An arginine, long and positively charged, stands among the helices that form this site on FliT, a bacterial flagellar protein. The binder is a 67-residue minibinder built on two helices. None of its variants has been made or tested, so every structure and outcome here is a prediction.

Target sequence: MSSSLKESLSRLAACYNLYADRLVSWISSVESAKDIDKVISSLSELETEFIDKAKMLGEEVEAKRIEIRKNEEKNIKLYDAVISVGAEQEFNEASSAVHQVAALRVSALREMEKIKEKIRLEILKNNSARTLNKKYNRNERKGRRVDGKI

Starting binder: MTNKELQIMLLELMIQYLEMSKYNLKQQEIFAPGYGSPEAAKKLYEISKKAIKELEKKIKELEKEIE

Computed backbone of the complex, before any changes:
Amino acid sequence: MSSSLKESLSRLAACYNLYADRLVSWISSVESAKDIDKVISSLSELETEFIDKAKMLGEEVEAKRIEIRKNEEKNIKLYDAVISVGAEQEFNEASSAVHQVAALRVSALREMEKIKEKIRLEILKNNSARTLNKKYNRNERKGRRVDGKI
Amino acid sequence: MTNKELQIMLLELMIQYLEMSKYNLKQQEIFAPGYGSPEAAKKLYEISKKAIKELEKKIKELEKEIE
Repeated sequence: MSSSLKESLSRLAACYNLYADRLVSWISSVESAKDIDKVISSLSELETEFIDKAKMLGEEVEAKRIEIRKNEEKNIKLYDAVISVGAEQEFNEASSAVHQVAALRVSALREMEKIKEKIRLEILKNNSARTLNKKYNRNERKGRRVDGKI
Repeated sequence: MTNKELQIMLLELMIQYLEMSKYNLKQQEIFAPGYGSPEAAKKLYEISKKAIKELEKKIKELEKEIE
């Protein structure tokens, strides 16, 4: 793979921006969702796709940083490499996308907390109904035994 | 799918999110070296580890309740 630091930063920014757009869509869809299982699975699929691409592109940026030897120092920082090849615009775009995604992931977690609480309340509600049903079913079986054979 | 199974599925997704959040914190440090401190990043990492452990405990409790 032979791409410049500029190209790797641009691809990283594009990956994060696409994921941000998909997260915005997911967050907007949660309130009108019919099937909670589909909401959860769609986000899980999105997250898996993002993780693989983001880590791959991050490794490409790191590899290109290491290739740049402006001062022959092994610990050259990413921004020093960016300045040395004039990639400040691409770096700023990637930085903006990374921070946007971080904020959106907090919002998605908040939506997941709301879904978690909704499901928890449904579990509690169903437990109450099941307890009443078991009580009535026991009373019916006792009446049948008094009346005769099961 | 039962509500308990659905809750387990959601908690597993939240764990995946928190695991990726550790990676994202490292990315934020790379792209904004003046924003946070290494100490703040370490504290957020430890908070994420604790949150994951709590979610795993809740999953195990729910699994015990499922026949």

The binder's first helix lies along the target. Its L10 and L13 meet the target's I40 and M112, its Y17 lies against that arginine, R105, and its F31 sits in a largely nonpolar pocket. This design is the first running best.

Problem: What does A32V, in the binder's first helix, do?

Solution: The modelled interface deteriorates. Valine only grazes the target's H99, as alanine does, while the binder's distant Q7 and L11 lose hold of the target's K116. Valine's branching may suit the helix poorly, but local contacts do not explain the result.

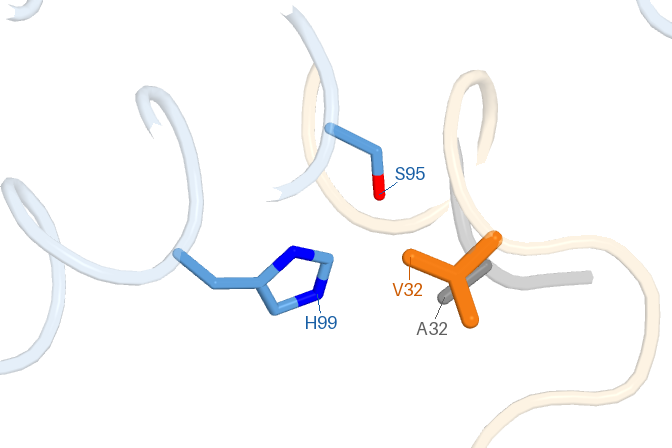
A32V near the target's S95 and H99, with the old side chain gray, the new one orange and target residues blue. The close-ups each come from a single predicted structure, whose polar contacts are dashed; the text follows the consensus of the predictions, so the two can differ.

Problem: How does L13Y fare in the same helix?

Solution: It makes the modelled interface deteriorate. Tyrosine keeps leucine's target partners, I40, L43, S44 and M112, but nearby contacts rearrange: the binder's L6, Q16 and M20 lose the target's I40, I51 and F50, respectively. The larger ring probably disturbs the fit.

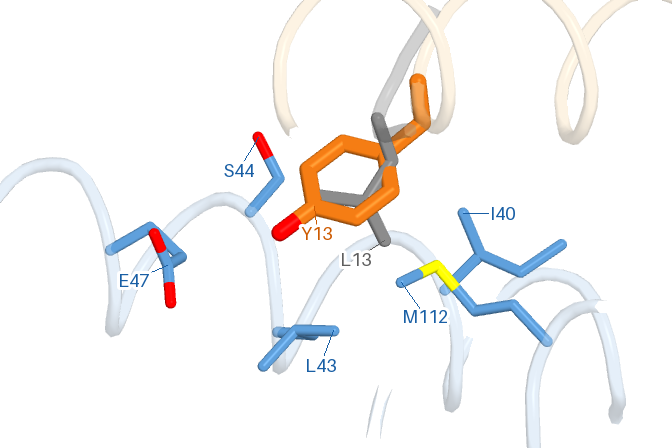
L13Y among the target's I40, L43, S44, E47 and M112.

Problem: What follows from M9D, a turn earlier?

Solution: The modelled interface holds steady. Methionine rests against the target's D37 and I40, whereas aspartate only skims I40. That packing seems dispensable.

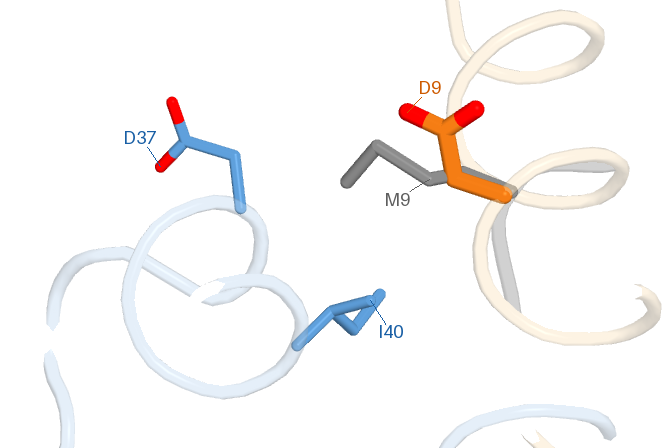
M9D beside the target's D37 and I40.

Problem: What about F31V, late in the first helix?

Solution: Here the modelled interface deteriorates. Phenylalanine nestles among the target's L9, L12, L78, F91, A94, S95 and V98, and its backbone hydrogen-bonds to S95. Valine loses that bond and makes only faint contact. Though nonpolar, it is probably too small for the pocket.

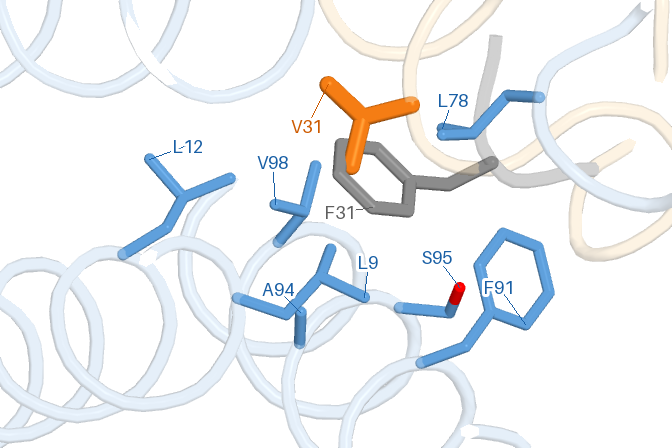
F31V with the target's L9, L12, L78, F91 and V98.

Problem: What does L62Y do in the binder's second helix?

Solution: The modelled interface improves greatly, and this variant becomes the running best. Leucine has no lasting target contact. Tyrosine hydrogen-bonds to the target's E113 and leans on K116, which also gains a salt bridge with the binder's E65. A longer side chain with a hydroxyl tip apparently lets the second helix engage this charged patch.

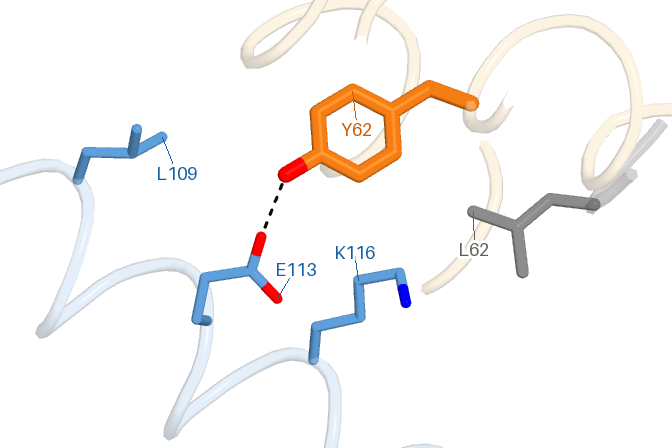
L62Y near the target's L109, E113 and K116, with the old binder laid onto the new pose.

Problem: With Y62 in place, how does M20L fare in the first helix?

Solution: The modelled interface is about the same, and the replacement is not kept. Leucine meets the target's F50, I51 and R105 just as methionine does, so either nonpolar shape seems to serve.

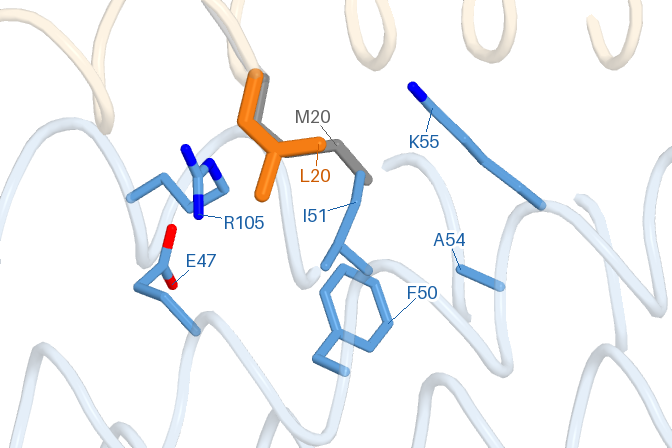
M20L with the target's F50, I51 and R105.

Problem: What comes of E65D, near the binder's C-terminus?

Solution: Little changes in the modelled interface. Aspartate is shorter than glutamate but keeps the negative charge and the salt bridge to the target's K116.

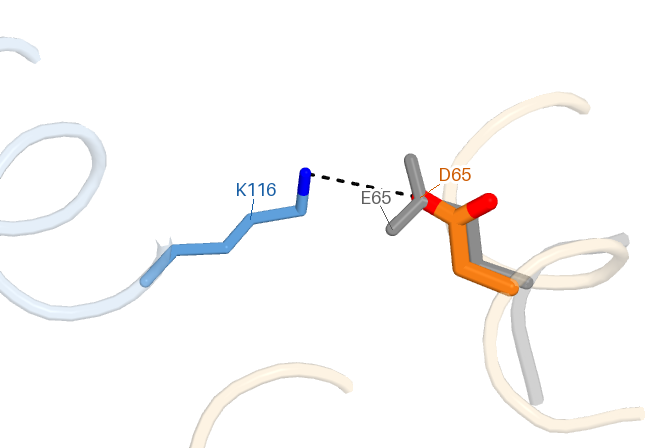
E65D beside the target's K116.

Problem: How does the first helix take F31E?

Solution: The modelled interface deteriorates sharply. Glutamate keeps none of the ring's pocket contacts, the pose shifts, and the binder's Y17 loses its hydrogen bond to the backbone of the target's R105. Burying a charge among nonpolar residues is costly; together with valine, this suggests the pocket needs both bulk and nonpolar character.

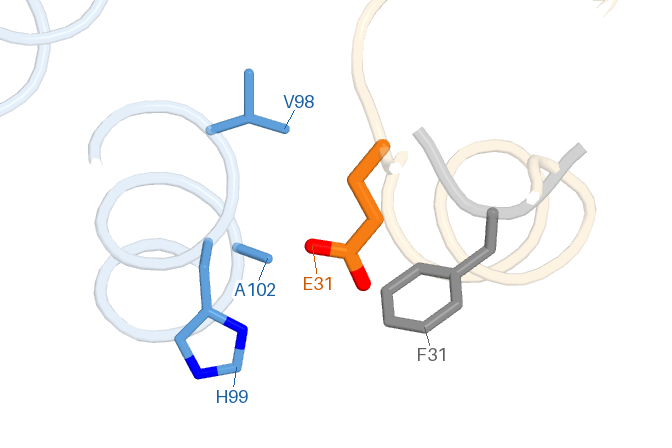
F31E near the target's V98, H99 and A102, with the old binder laid onto the new pose.

Problem: What does Y35L do in the loop between the binder's helices?

Solution: It leaves the modelled interface roughly level. Tyrosine touches the target's Y79, while leucine finds no regular partner, and the binder's N24 gains a hydrogen bond to the target's Y16.

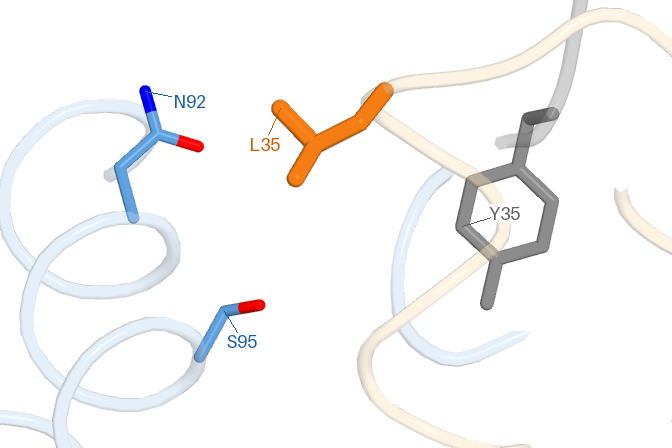
Y35L near the target's N92 and S95, with the old binder laid onto the new pose.

Problem: And Y35F at the same position?

Solution: Again the modelled interface hardly changes. Phenylalanine keeps the ring but also loses the target's Y79. Both variants suggest that this contact contributes little.

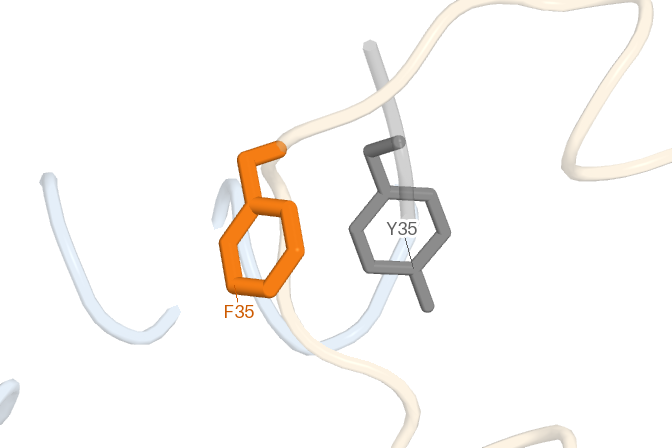
Y35F, with the old binder laid onto the new pose and no target residue close enough to draw.

Problem: What follows from N24Q in the first helix?

Solution: There is no clear change in the modelled interface. Asparagine brushes the target's Y16, F50 and R105; the longer glutamine rests against Y16 and hydrogen-bonds to it. The bond may simply replace one made with water.

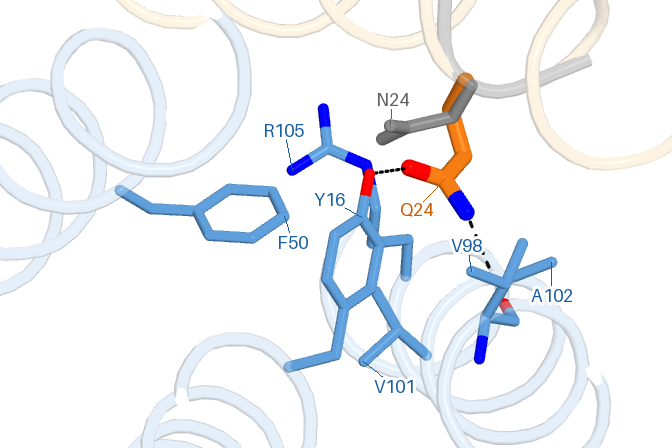
N24Q with the target's Y16, F50 and R105.

Problem: How does A32G fare?

Solution: The modelled interface stays much as it is. Glycine gives up alanine's faint contacts with the target's F91 and H99. Given the earlier valine variant, this position seems to tolerate losing bulk better than gaining it.

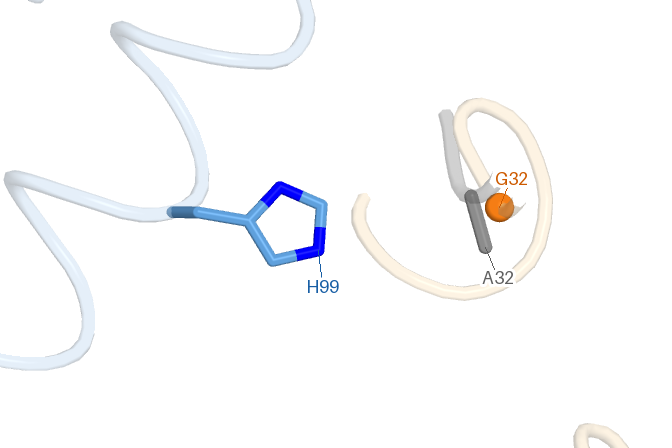
A32G near the target's H99.

Problem: What does L11F do, early in the first helix?

Solution: The modelled interface deteriorates. Both side chains touch the target's K116, but the binder's M14 loses the target's E113 and K116, and the binder's K4 comes near the target's like-charged R130. The ring may crowd its neighbours.

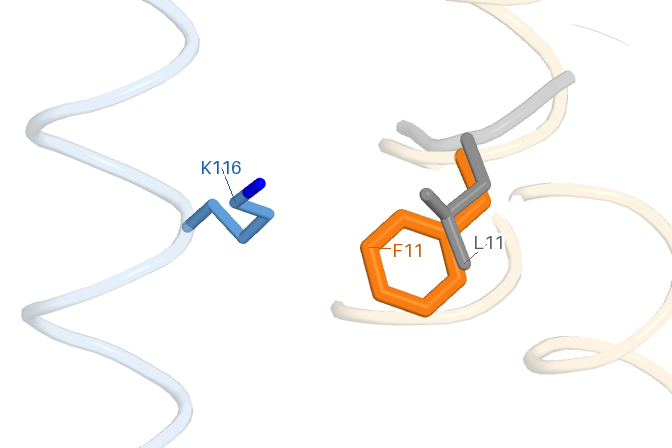
L11F beside the target's K116.

Problem: What about Q16E, midway along that helix?

Solution: The modelled interface neither improves nor deteriorates appreciably. Glutamate has nearly glutamine's shape and keeps its contact with the target's I51, and the added charge appears tolerated.

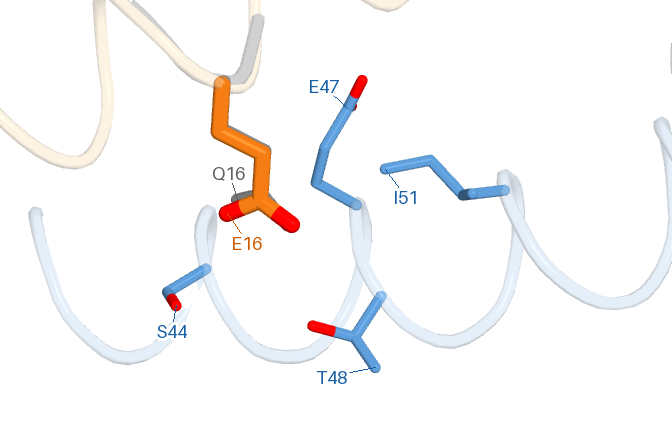
Q16E with the target's S44, E47, T48 and I51.

Problem: How does L10I compare with the running best?

Solution: The modelled interface is comparable. Isoleucine retains the target's I40, M112, I115 and K116 and adds I119. This mostly nonpolar patch seems to accept either isomer.

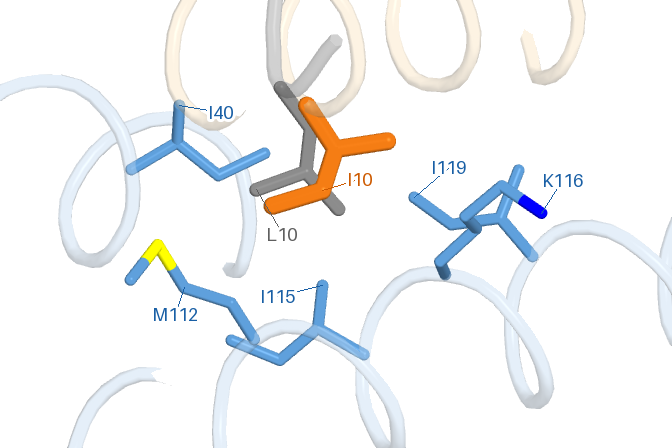
L10I among the target's I40, M112, I115, K116 and I119.

Problem: What comes of K4E, near the binder's N-terminus?

Solution: It makes little difference to the modelled interface. Glutamate sits more firmly against the target's I123 than lysine does, but neither forms a salt bridge, which may be why reversing the charge matters so little.

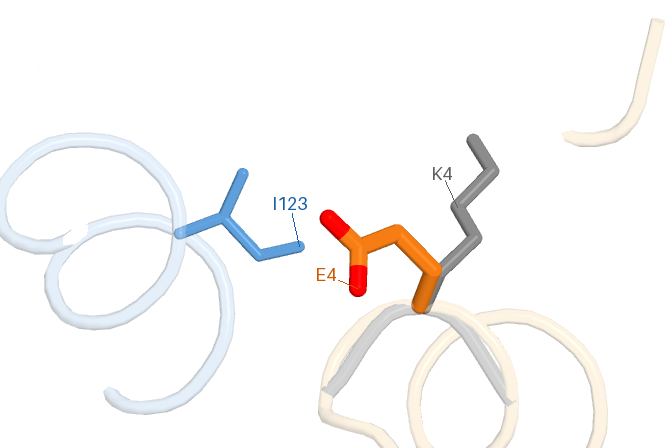
K4E beside the target's I123.

Problem: What does L18F do in the first helix?

Solution: The modelled interface deteriorates severely. Phenylalanine touches the target's L109 as leucine does, yet the binder's M14 and Y62 both lose the target's K116. The extra bulk plausibly disturbs how the two binder helices sit against the target.

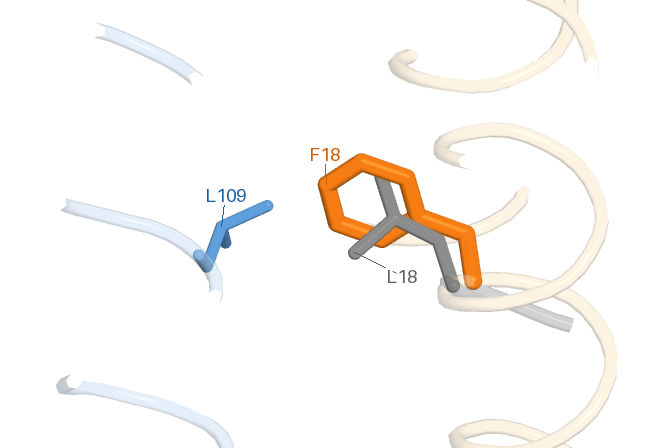
L18F beside the target's L109.

Problem: How does K58M fare in the second helix?

Solution: The modelled interface is essentially unchanged. Both side chains make only glancing contact with the target's L109 and E113, so the charge seems to matter little in this pose.

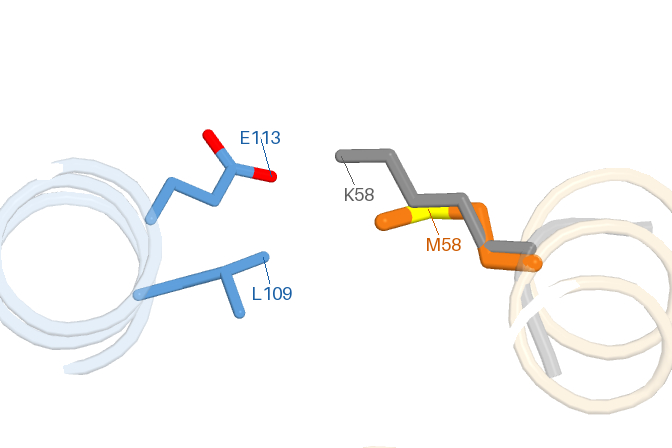
K58M near the target's L109 and E113.

Problem: What follows from L6Q, early in the first helix?

Solution: The modelled interface improves, making this variant the running best. Leucine lies against the target's I36 and D37; glutamine hydrogen-bonds to D37 and reaches I119. The binder's N3 also gains a hydrogen bond to the target's N126, although the binder's L10 loses the target's I40 and M112. An amide probably suits the acidic neighbour better than leucine does.

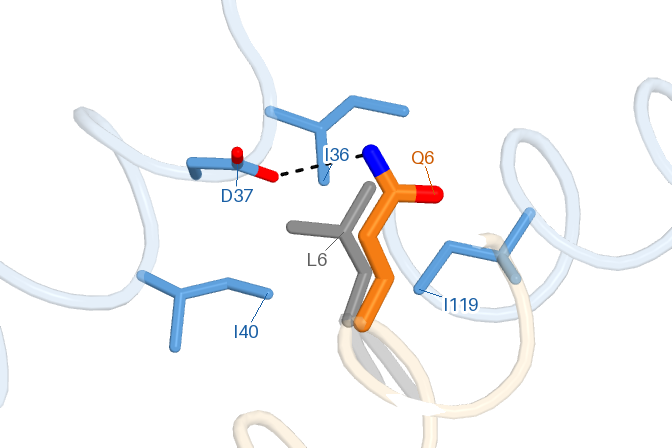
L6Q with the target's I36, D37, I40 and I119.

The best design overall carries L6Q/L62Y. Its modelled interface is far better than that of the start, and its structure is predicted with confidence.

Final binder: MTNKEQQIMLLELMIQYLEMSKYNLKQQEIFAPGYGSPEAAKKLYEISKKAIKELEKKIKEYEKEIE

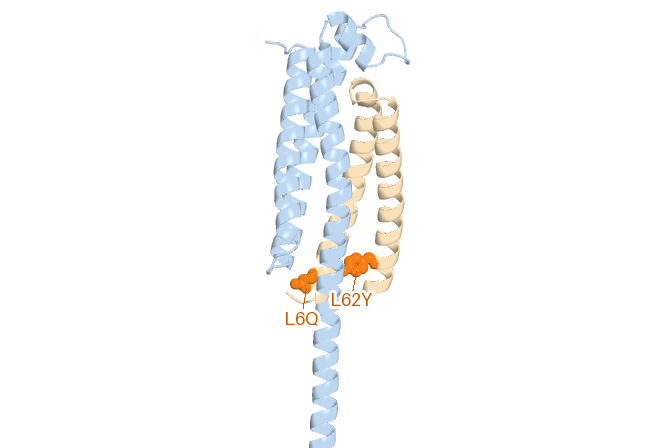
The whole final complex, with the target pale blue, the binder pale orange and the side chains that differ from the start as orange spheres.

For this target, the predictions favor a long helix with well-fitted nonpolar side chains and polar partners toward the edges. Binder position 31 wants a large nonpolar ring for the pocket around the target's L12, L78 and F91. Position 13 prefers leucine to tyrosine, position 10 takes leucine or isoleucine, and position 20 takes methionine or leucine. The binder's Y17 lies against the target's R105 in both the starting and final designs, though no variant tests it.

Toward the edges, the predictions favor tyrosine at binder position 62, by the target's E113 and K116, and glutamine at position 6, facing the target's D37. Positions 4, 9, 16, 24, 35, 58 and 65 tolerate the replacements tried. The things to avoid are a small or charged side chain at 31, valine at 32, and aromatic bulk at 11, 13 or 18, where a ring keeps the local contacts but is predicted to unsettle others.